Student: The target is a YdhG-like domain-containing protein from Propionibacteriaceae.

Target sequence: MAENKPQTVDEYVESVPAASREHFDELRRLARESLPAATEVLGYGILGYQVPGRKGRAYISGWRDHVAIYPIPGDDELAAELAPFQRGKGTLWFTLTEPLPAELIRRTLRALLG

Starting antibody Fv: VH: QVQLVQSGAEVKKPGSSVKVSCKASGYTSEDYFFSWVRQAPGQGLEYLGIIQLYNGLTNYNEKFKGRVTITADKSTSTAYMELSSLRSEDTAVYYCARQGPPDYYDDDDSAVWGQGTMVTVSS VL: DVVMTQSPLSLPVTLGQPASISCRSSQSLVDGNTLAYLYWFQQRPGQSPRRLIYEVSYRASGVPDRFSGSGSGTDFTLKISRVEAEDVGVYYCMQRDIWTWTFGQGTKLEIK

Predicted complex (target, then binder):
Amino acid sequence: MAENKPQTVDEYVESVPAASREHFDELRRLARESLPAATEVLGYGILGYQVPGRKGRAYISGWRDHVAIYPIPGDDELAAELAPFQRGKGTLWFTLTEPLPAELIRRTLRALLG
Amino acid sequence: QVQLVQSGAEVKKPGSSVKVSCKASGYTSEDYFFSWVRQAPGQGLEYLGIIQLYNGLTNYNEKFKGRVTITADKSTSTAYMELSSLRSEDTAVYYCARQGPPDYYDDDDSAVWGQGTMVTVSS
Amino acid sequence: DVVMTQSPLSLPVTLGQPASISCRSSQSLVDGNTLAYLYWFQQRPGQSPRRLIYEVSYRASGVPDRFSGSGSGTDFTLKISRVEAEDVGVYYCMQRDIWTWTFGQGTKLEIK
């Protein structure tokens, strides 16, 4: 039975595939820890983070074969360290077959919104 | 290589319904989306709605909400679009298209359109 | 709700000359958000649409390098550096998020 797209953060989180549940939950935990002033919002149909009064958002998503962070931070040195994970113009792509690089992800999220 | 094969042309009377199928003939990840788009003669492309194969979740263009129903059968990699209460202005070619998640990883060659299904609504 | 507006809607071009098609989104991405996925499609007479450009500027497989896409924020452009006879058709920009496709009106490219 077809149901509507997620309309809340909770609905999006419930829709994340079981295969990426563990990686996605860890990514969400890292985002909350790295961005304590941020609010979770729904944007582009995925989980976003926004700090009240600041421009910009960071996003995370979970799929059957990966989890992702958007966008690439503007810091050139950090972007170079993130290059192995970059797909397209603005996606950081993380395979489910390896542990998340937690410290690199914390630095990324803080650079985006911290 | 993936191809999308749609069901054949239909001639319908006003007030009836039509259901068009779209079968992927190759590997399709369950993360993939099937979109439906129509094109009336001499007109542009008009989005009808979308379904994610994995979870059956949908979204519809508000212009068609209440008249369009999109479903999928992930065991056969087939999407369906049903349009009800047909009018003459619903005469169009109906396309399905398959696309992966909006991430870069979507294989360029897997982003394909079906051949189109002509639906003619006339008395 | 996003509206995509193309200009021009009709584009007569002399063979070998450049062509440029503009697409404007009604919603600005002023905060630097990169999730507004912008595509360009080509529809030759009598054919299904085919993807030319994805993510603003990446050419799809098999698309000649005379096609290029650019832009950011609300303003996007498709360029053809040298128009060839086979380029005749209608060109659509499309903005996508996860759940919504929004097409421009189309630009009909013709050889004059």

All the structures discussed here, and all the gains, losses and ties in binding, are computed rather than measured.

The first change is H:Gln52→Leu, with H: and L: marking the sequentially numbered heavy and light chains, and target residues unprefixed. This CDR-H2 glutamine only grazes Trp63. Is binding increased, decreased or unchanged?

Tutor: Predicted binding is increased, so this becomes the best design so far and the basis for the next. Leucine makes no lasting contact with the target, so the contacts don't explain the gain.

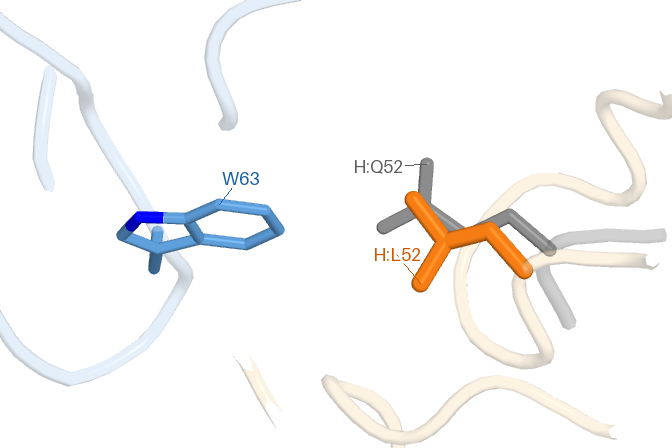
H:Gln52→Leu beside Trp63, with the old side chain gray, the new one orange and the target blue. Here and below, any dashes link polar atoms that lie close in one sampled model; the text goes by what most predictions agree on, which may be fewer bonds.

Student: In CDR-L1, L:Tyr37 has no stable target contact. Does L:Tyr37→Phe bring stronger binding than the best design so far?

Tutor: No, modelled binding is about the same, and tyrosine stays. Phenylalanine doesn't engage the target either, suggesting that the hydroxyl matters little here.

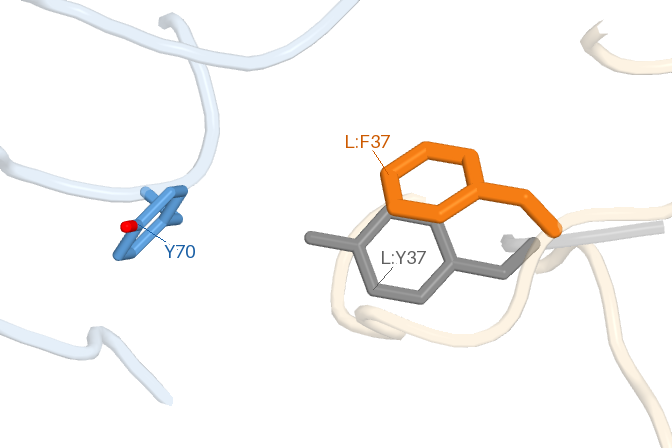
L:Tyr37→Phe, shown with target Tyr70.

Student: H:Tyr54 in CDR-H2 rests against Pro17 and Arg64, and L:Tyr58 in CDR-L2 against Lys89. Would H:Tyr54→Trp + L:Tyr58→Trp hurt how the antibody sticks?

Tutor: Yes, it's predicted to hurt, so the pair is dropped. Both tryptophans keep the same partners, but H:Glu30 stops packing against Arg64. The extra bulk may be awkward at one site, though neither change can be blamed alone.

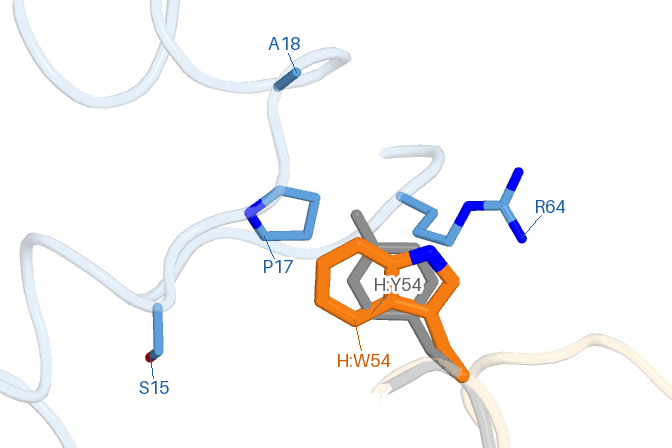
H:Tyr54→Trp among target Ser15, Pro17, Ala18 and Arg64.

Student: H:Tyr104 in CDR-H3 touches Arg87 and Trp93. L:Leu35 in CDR-L1 nestles against Tyr44, Tyr59 and Tyr70, its backbone hydrogen-bonding to Tyr44. Does binding rise after H:Tyr104→Phe + L:Leu35→Ile?

Tutor: No, it is expected to fall. Phenylalanine finds no steady partner, and isoleucine leaves the tyrosines for Lys89. L:Tyr37 and L:Ile98 gain interactions with Tyr44, but L:Glu55 loses its hydrogen bond to the Lys89 backbone. Isoleucine branches closer to the backbone and may fit the aromatic cluster poorly, although either change could be responsible.

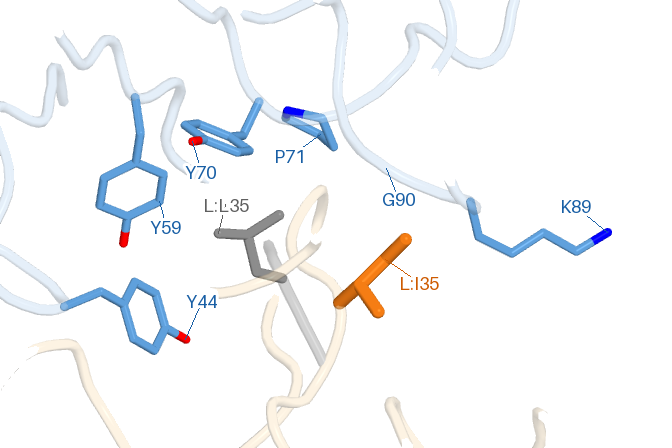
L:Leu35→Ile with target Tyr44, Tyr59, Tyr70 and Lys89.

Student: H:Pro102 in CDR-H3 lies against Trp63 and Tyr70, with a backbone hydrogen bond to Thr91. How does H:Pro102→Tyr compare with the best design so far?

Tutor: It probably underperforms. Tyrosine hydrogen-bonds to His66 and contacts Tyr70 and Thr91, but the Trp63 contact goes, as do the backbone bond to Thr91 and the one from L:Leu35 to Tyr44. Proline's compact, rigid ring may set a loop shape worth more than the new contacts.

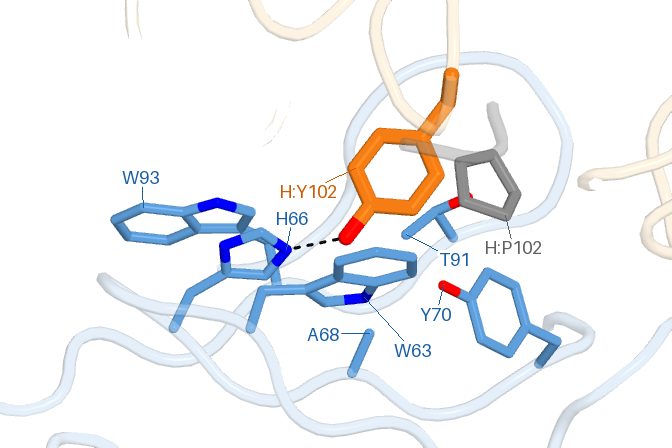
H:Pro102→Tyr amid target Trp63, His66, Tyr70 and Thr91.

Student: H:Leu57 in CDR-H2 meets Glu3, Asn4 and Pro6, while H:Pro102 still meets Trp63, Tyr70 and Thr91. What is the expected outcome of H:Leu57→Asn + H:Pro102→Ile?

Tutor: Greatly diminished binding is predicted, and the antibody docks differently. Asparagine merely brushes Arg64, while isoleucine lands on Tyr44, Tyr59, Tyr70 and Pro71. Giving up both the packing near the target's N-terminus and proline's rigidity may undermine the original arrangement.

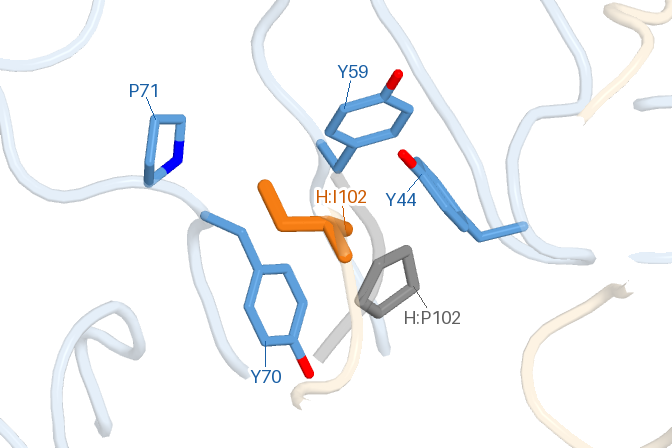
H:Pro102→Ile with target Tyr44, Tyr59, Tyr70 and Pro71, the old binder overlaid on the new pose.

Student: H:Phe33 in CDR-H1 leans on Trp63, and L:Ser57 in CDR-L2 just reaches Lys89. With H:Phe33→His + L:Ser57→Arg, is binding increased, decreased or unchanged?

Tutor: Decreased, by the prediction. Neither new residue holds on to the target. H:Asp103 gains a hydrogen bond to Tyr70, but L:Glu55 loses its bond to the Lys89 backbone. The more polar histidine may suit Trp63 less, and arginine may be unwelcome near the positive lysine.

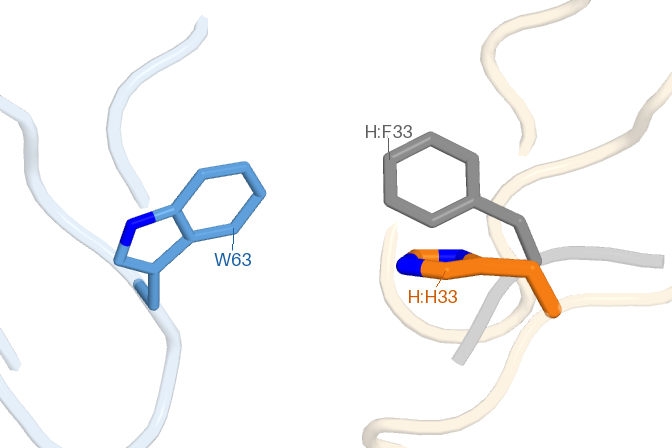
H:Phe33→His next to target Trp63.

Student: Neither H:Tyr32 in CDR-H1 nor H:Tyr105 in CDR-H3 consistently touches the target at this stage. Does H:Tyr32→Val + H:Tyr105→Pro strengthen binding?

Tutor: No, computed binding weakens. Valine makes no stable contact, proline skims Arg87, and L:Leu35 loses its backbone bond to Tyr44. The cost may be indirect, through altered loop shape.

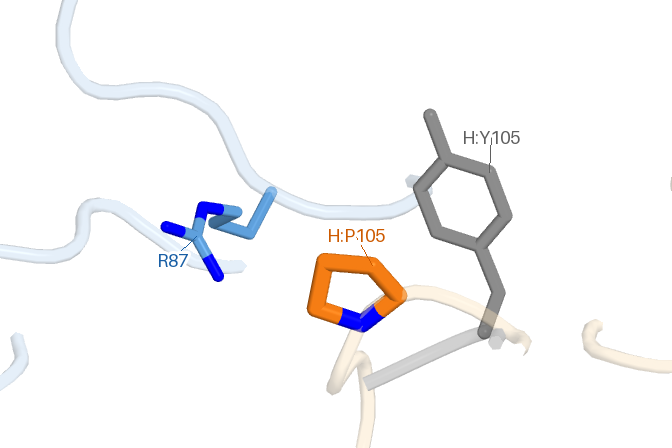
H:Tyr105→Pro near target Arg87, with the old binder superimposed on the new pose.

Student: L:Asp31 in CDR-L1 scarcely reaches Lys55, and H:Pro102 retains its Trp63, Tyr70 and Thr91 contacts. Would H:Pro102→Tyr + L:Asp31→Ser hurt?

Tutor: Yes, it's predicted to hurt. Tyrosine now lies against Trp63 and Tyr70 but lacks the backbone bond to Thr91, and serine has no regular partner. Since the proline replacement also fares worse alone, it is the likelier cause. The best design so far still carries only H:Gln52→Leu.

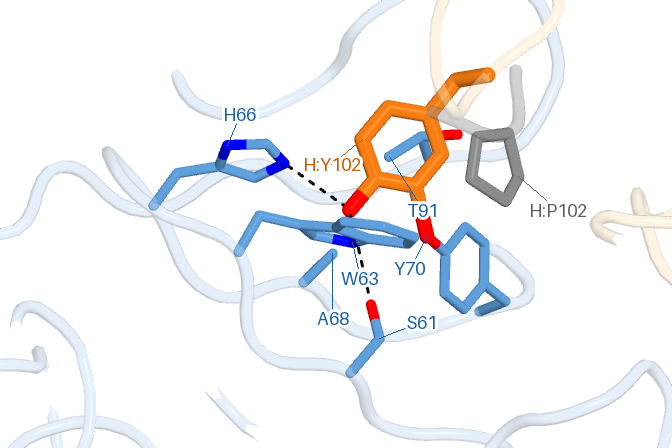
H:Pro102→Tyr surrounded by target Ser61, Trp63, His66, Tyr70 and Thr91.

Student: H:Tyr54 contacts Pro17 and Arg64, and H:Asp103 in CDR-H3 touches and hydrogen-bonds to Thr91. Does binding rise after H:Tyr54→Trp + H:Asp103→Gly?

Tutor: Yes, predicted binding rises, and both changes carry forward. Tryptophan keeps Pro17 and Arg64, while glycine only grazes Arg87, Thr91 and Trp93. Neighbouring H:Tyr104 now hydrogen-bonds to Asp65 and rests on His66, and the L:Asn33 backbone bonds to Tyr44. Glycine's flexibility may let the loop reposition that tyrosine, but neither change is tested alone.

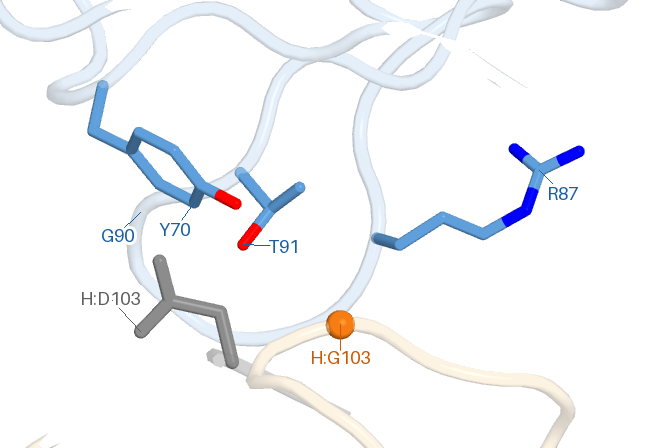
H:Asp103→Gly with target Tyr70, Arg87, Gly90 and Thr91.

Student: With H:Tyr104 now against Asp65 and His66, how does H:Tyr104→Leu compare with the best design so far?

Tutor: It probably underperforms. Leucine makes only glancing contact with His66, Arg87 and Trp93, and the L:Asn33 bond to Tyr44 disappears. The likely problem is that leucine offers neither a hydroxyl for Asp65 nor a flat ring for His66.

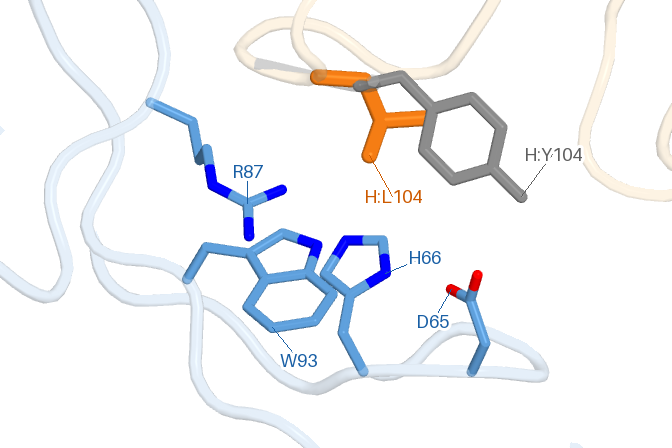
H:Tyr104→Leu among target Asp65, His66, Arg87 and Trp93.

Student: L:Tyr58 lies along Gly88 and Lys89, while L:Thr100 in CDR-L3 has no persistent target contact. What should we expect from L:Tyr58→Asp + L:Thr100→Ser?

Tutor: Improved binding is expected, making this the best design so far. Aspartate forms a salt bridge with Lys89, and serine remains unengaged. L:Glu55 adds packing and a backbone hydrogen bond to Lys89, though L:Asn33 loses its bond to Tyr44. Pairing a negative charge with the lysine is a plausible reason, but a contribution from serine can't be excluded.

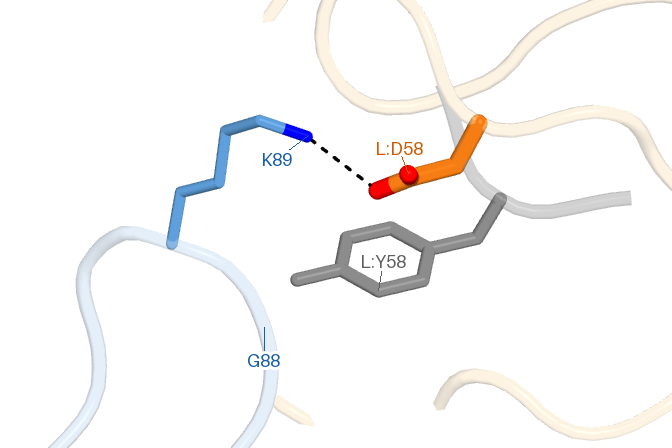
L:Tyr58→Asp beside target Gly88 and Lys89.

Student: H:Tyr105 now touches Gly88, and L:Ile98 in CDR-L3 sits against Ile46 and Trp63. Does H:Tyr105→Val + L:Ile98→Leu leave binding increased, decreased or unchanged?

Tutor: Decreased, as modelled. Valine lets go of Gly88, leucine keeps Trp63 but misses Ile46, and L:Glu55 no longer packs against Lys89. Both replacements are hydrophobic, so reach and shape may matter at one or both sites.

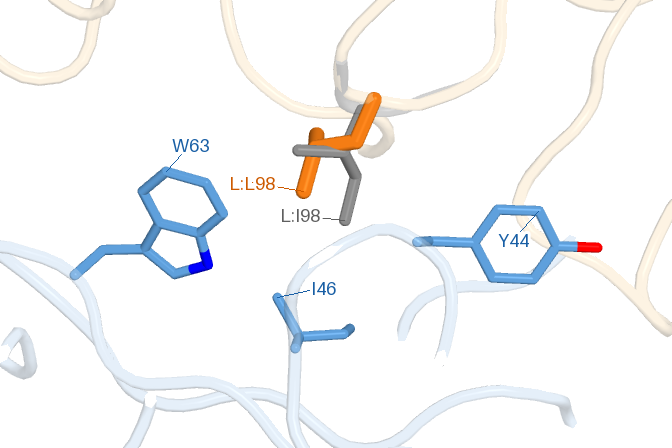
L:Ile98→Leu with target Tyr44, Ile46 and Trp63.

Student: H:Leu57 currently contacts Ala2, Asn4 and Pro6, and H:Pro101 in CDR-H3 contacts Trp63 and His66. Does H:Leu57→Arg + H:Pro101→Ala bring stronger binding?

Tutor: No, predicted binding weakens sharply. Arginine makes salt bridges with Glu3 and Glu11 and a hydrogen bond to the Asn4 backbone. However, alanine keeps only Trp63, H:Pro102 loses Tyr70, and L:Glu55 loses its Lys89 packing. A loosened CDR-H3 may outweigh the new charge pairs, though arginine could carry its own cost.

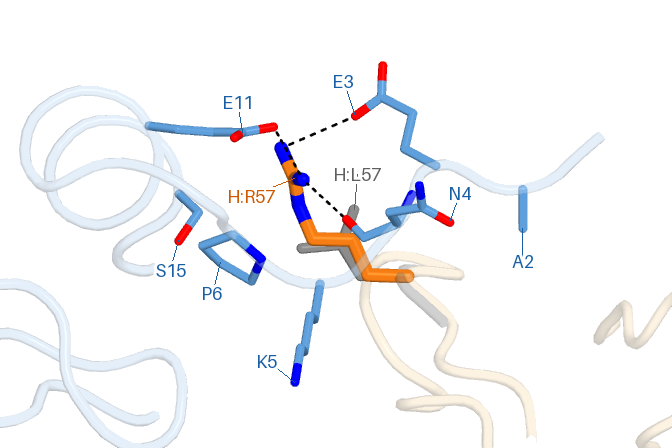
H:Leu57→Arg alongside target Ala2, Glu3, Asn4, Pro6 and Glu11.

Student: L:Leu35 still sits among Tyr44, Tyr59 and Tyr70. Would L:Leu35→Trp hurt the antibody's grip?

Tutor: Yes, it's predicted to hurt. Tryptophan keeps Tyr70 but trades Tyr44 and Tyr59 for Pro71 and Gly90. L:Asp31 and L:Asn33 pick up contacts, while the L:Glu55 backbone loses its bond to Lys89. The large ring probably cannot fit where leucine does.

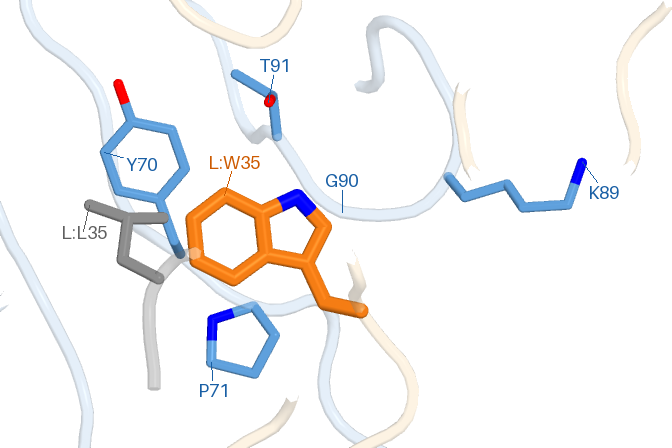
L:Leu35→Trp with target Tyr70, Pro71, Lys89 and Gly90, the old binder laid over the new pose.

Student: H:Leu57 rests on Ala2, Asn4 and Pro6, and L:Asn33 in CDR-L1 on Gly56. Does binding rise after H:Leu57→His + L:Asn33→Asp?

Tutor: No, it stays roughly flat in the prediction, so neither is kept. Histidine retains Asn4 and Pro6, and aspartate retains Gly56, although packing is lost between L:Trp99 and Pro6 and between L:Glu55 and Lys89. Both replacements seem able to cover much the same surface as before.

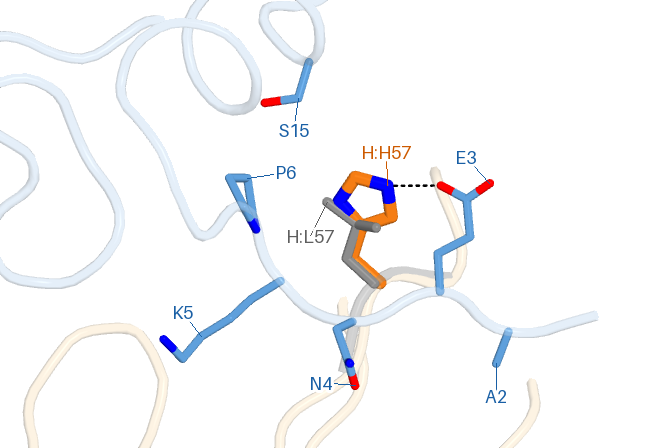
H:Leu57→His near target Ala2, Glu3, Asn4 and Pro6.

Student: H:Tyr104 hydrogen-bonds to Asp65 and leans on His66. How does H:Tyr104→Phe fare against the best design so far?

Tutor: It probably underperforms. Phenylalanine only brushes Asp65 and no longer rests on His66. Since just the hydroxyl is removed, its hydrogen bond likely helps hold the ring in place.

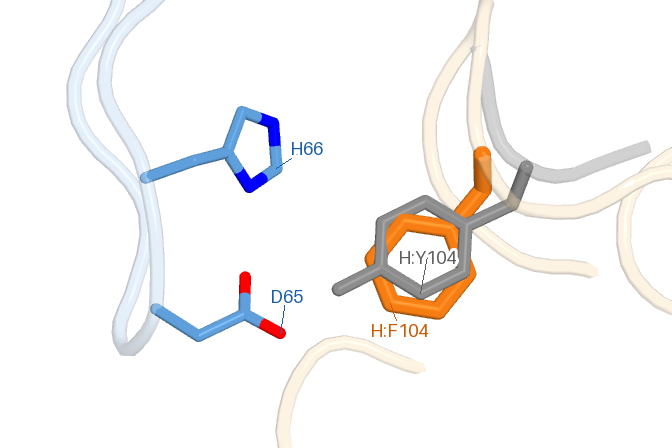
H:Tyr104→Phe beside target Asp65 and His66.

Student: Which design is best overall?

Tutor: The one with H:Gln52→Leu + H:Tyr54→Trp + H:Asp103→Gly + L:Tyr58→Asp + L:Thr100→Ser, which is predicted to bind far better than the start, with a confidently modelled interface.

Its sequence is: VH: QVQLVQSGAEVKKPGSSVKVSCKASGYTSEDYFFSWVRQAPGQGLEYLGIILLWNGLTNYNEKFKGRVTITADKSTSTAYMELSSLRSEDTAVYYCARQGPPGYYDDDDSAVWGQGTMVTVSS VL: DVVMTQSPLSLPVTLGQPASISCRSSQSLVDGNTLAYLYWFQQRPGQSPRRLIYEVSDRASGVPDRFSGSGSGTDFTLKISRVEAEDVGVYYCMQRDIWSWTFGQGTKLEIK

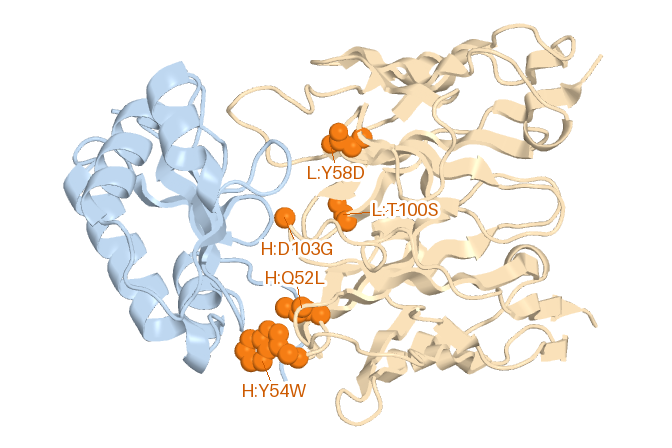
The whole final complex, with the target pale blue, the binder pale orange and side chains that differ from the start as orange spheres.

Student: What does this target want from a binder?

Tutor: The predictions favor closely fitted nonpolar side chains on its aromatic surface: L:Leu35 against Tyr44, Tyr59 and Tyr70, H:Pro102 against Tyr70, and H:Phe33, H:Pro101 and L:Ile98 around Trp63.

Around that core, they favor tyrosine at H:104 to bond with Asp65, and acidic partners for the basic residues, with L:Glu55 and L:Asp58 at Lys89 and H:Glu30 at Arg64. An aromatic ring at H:54 covers Pro17 and Arg64, while H:Leu57, the H:Thr58 backbone and L:Trp99 hold the target's N-terminal stretch. Leucine at H:52 is favored without steady contact, and glycine at H:103 may help, though it appears only in a paired change.

They argue against replacing the CDR-H3 prolines, putting isoleucine or tryptophan at L:35, or removing the H:Tyr104 hydroxyl, and more tentatively against positive charge near Lys89. New hydrogen bonds or salt bridges do not rescue predicted binding in the designs that disturb the central packing.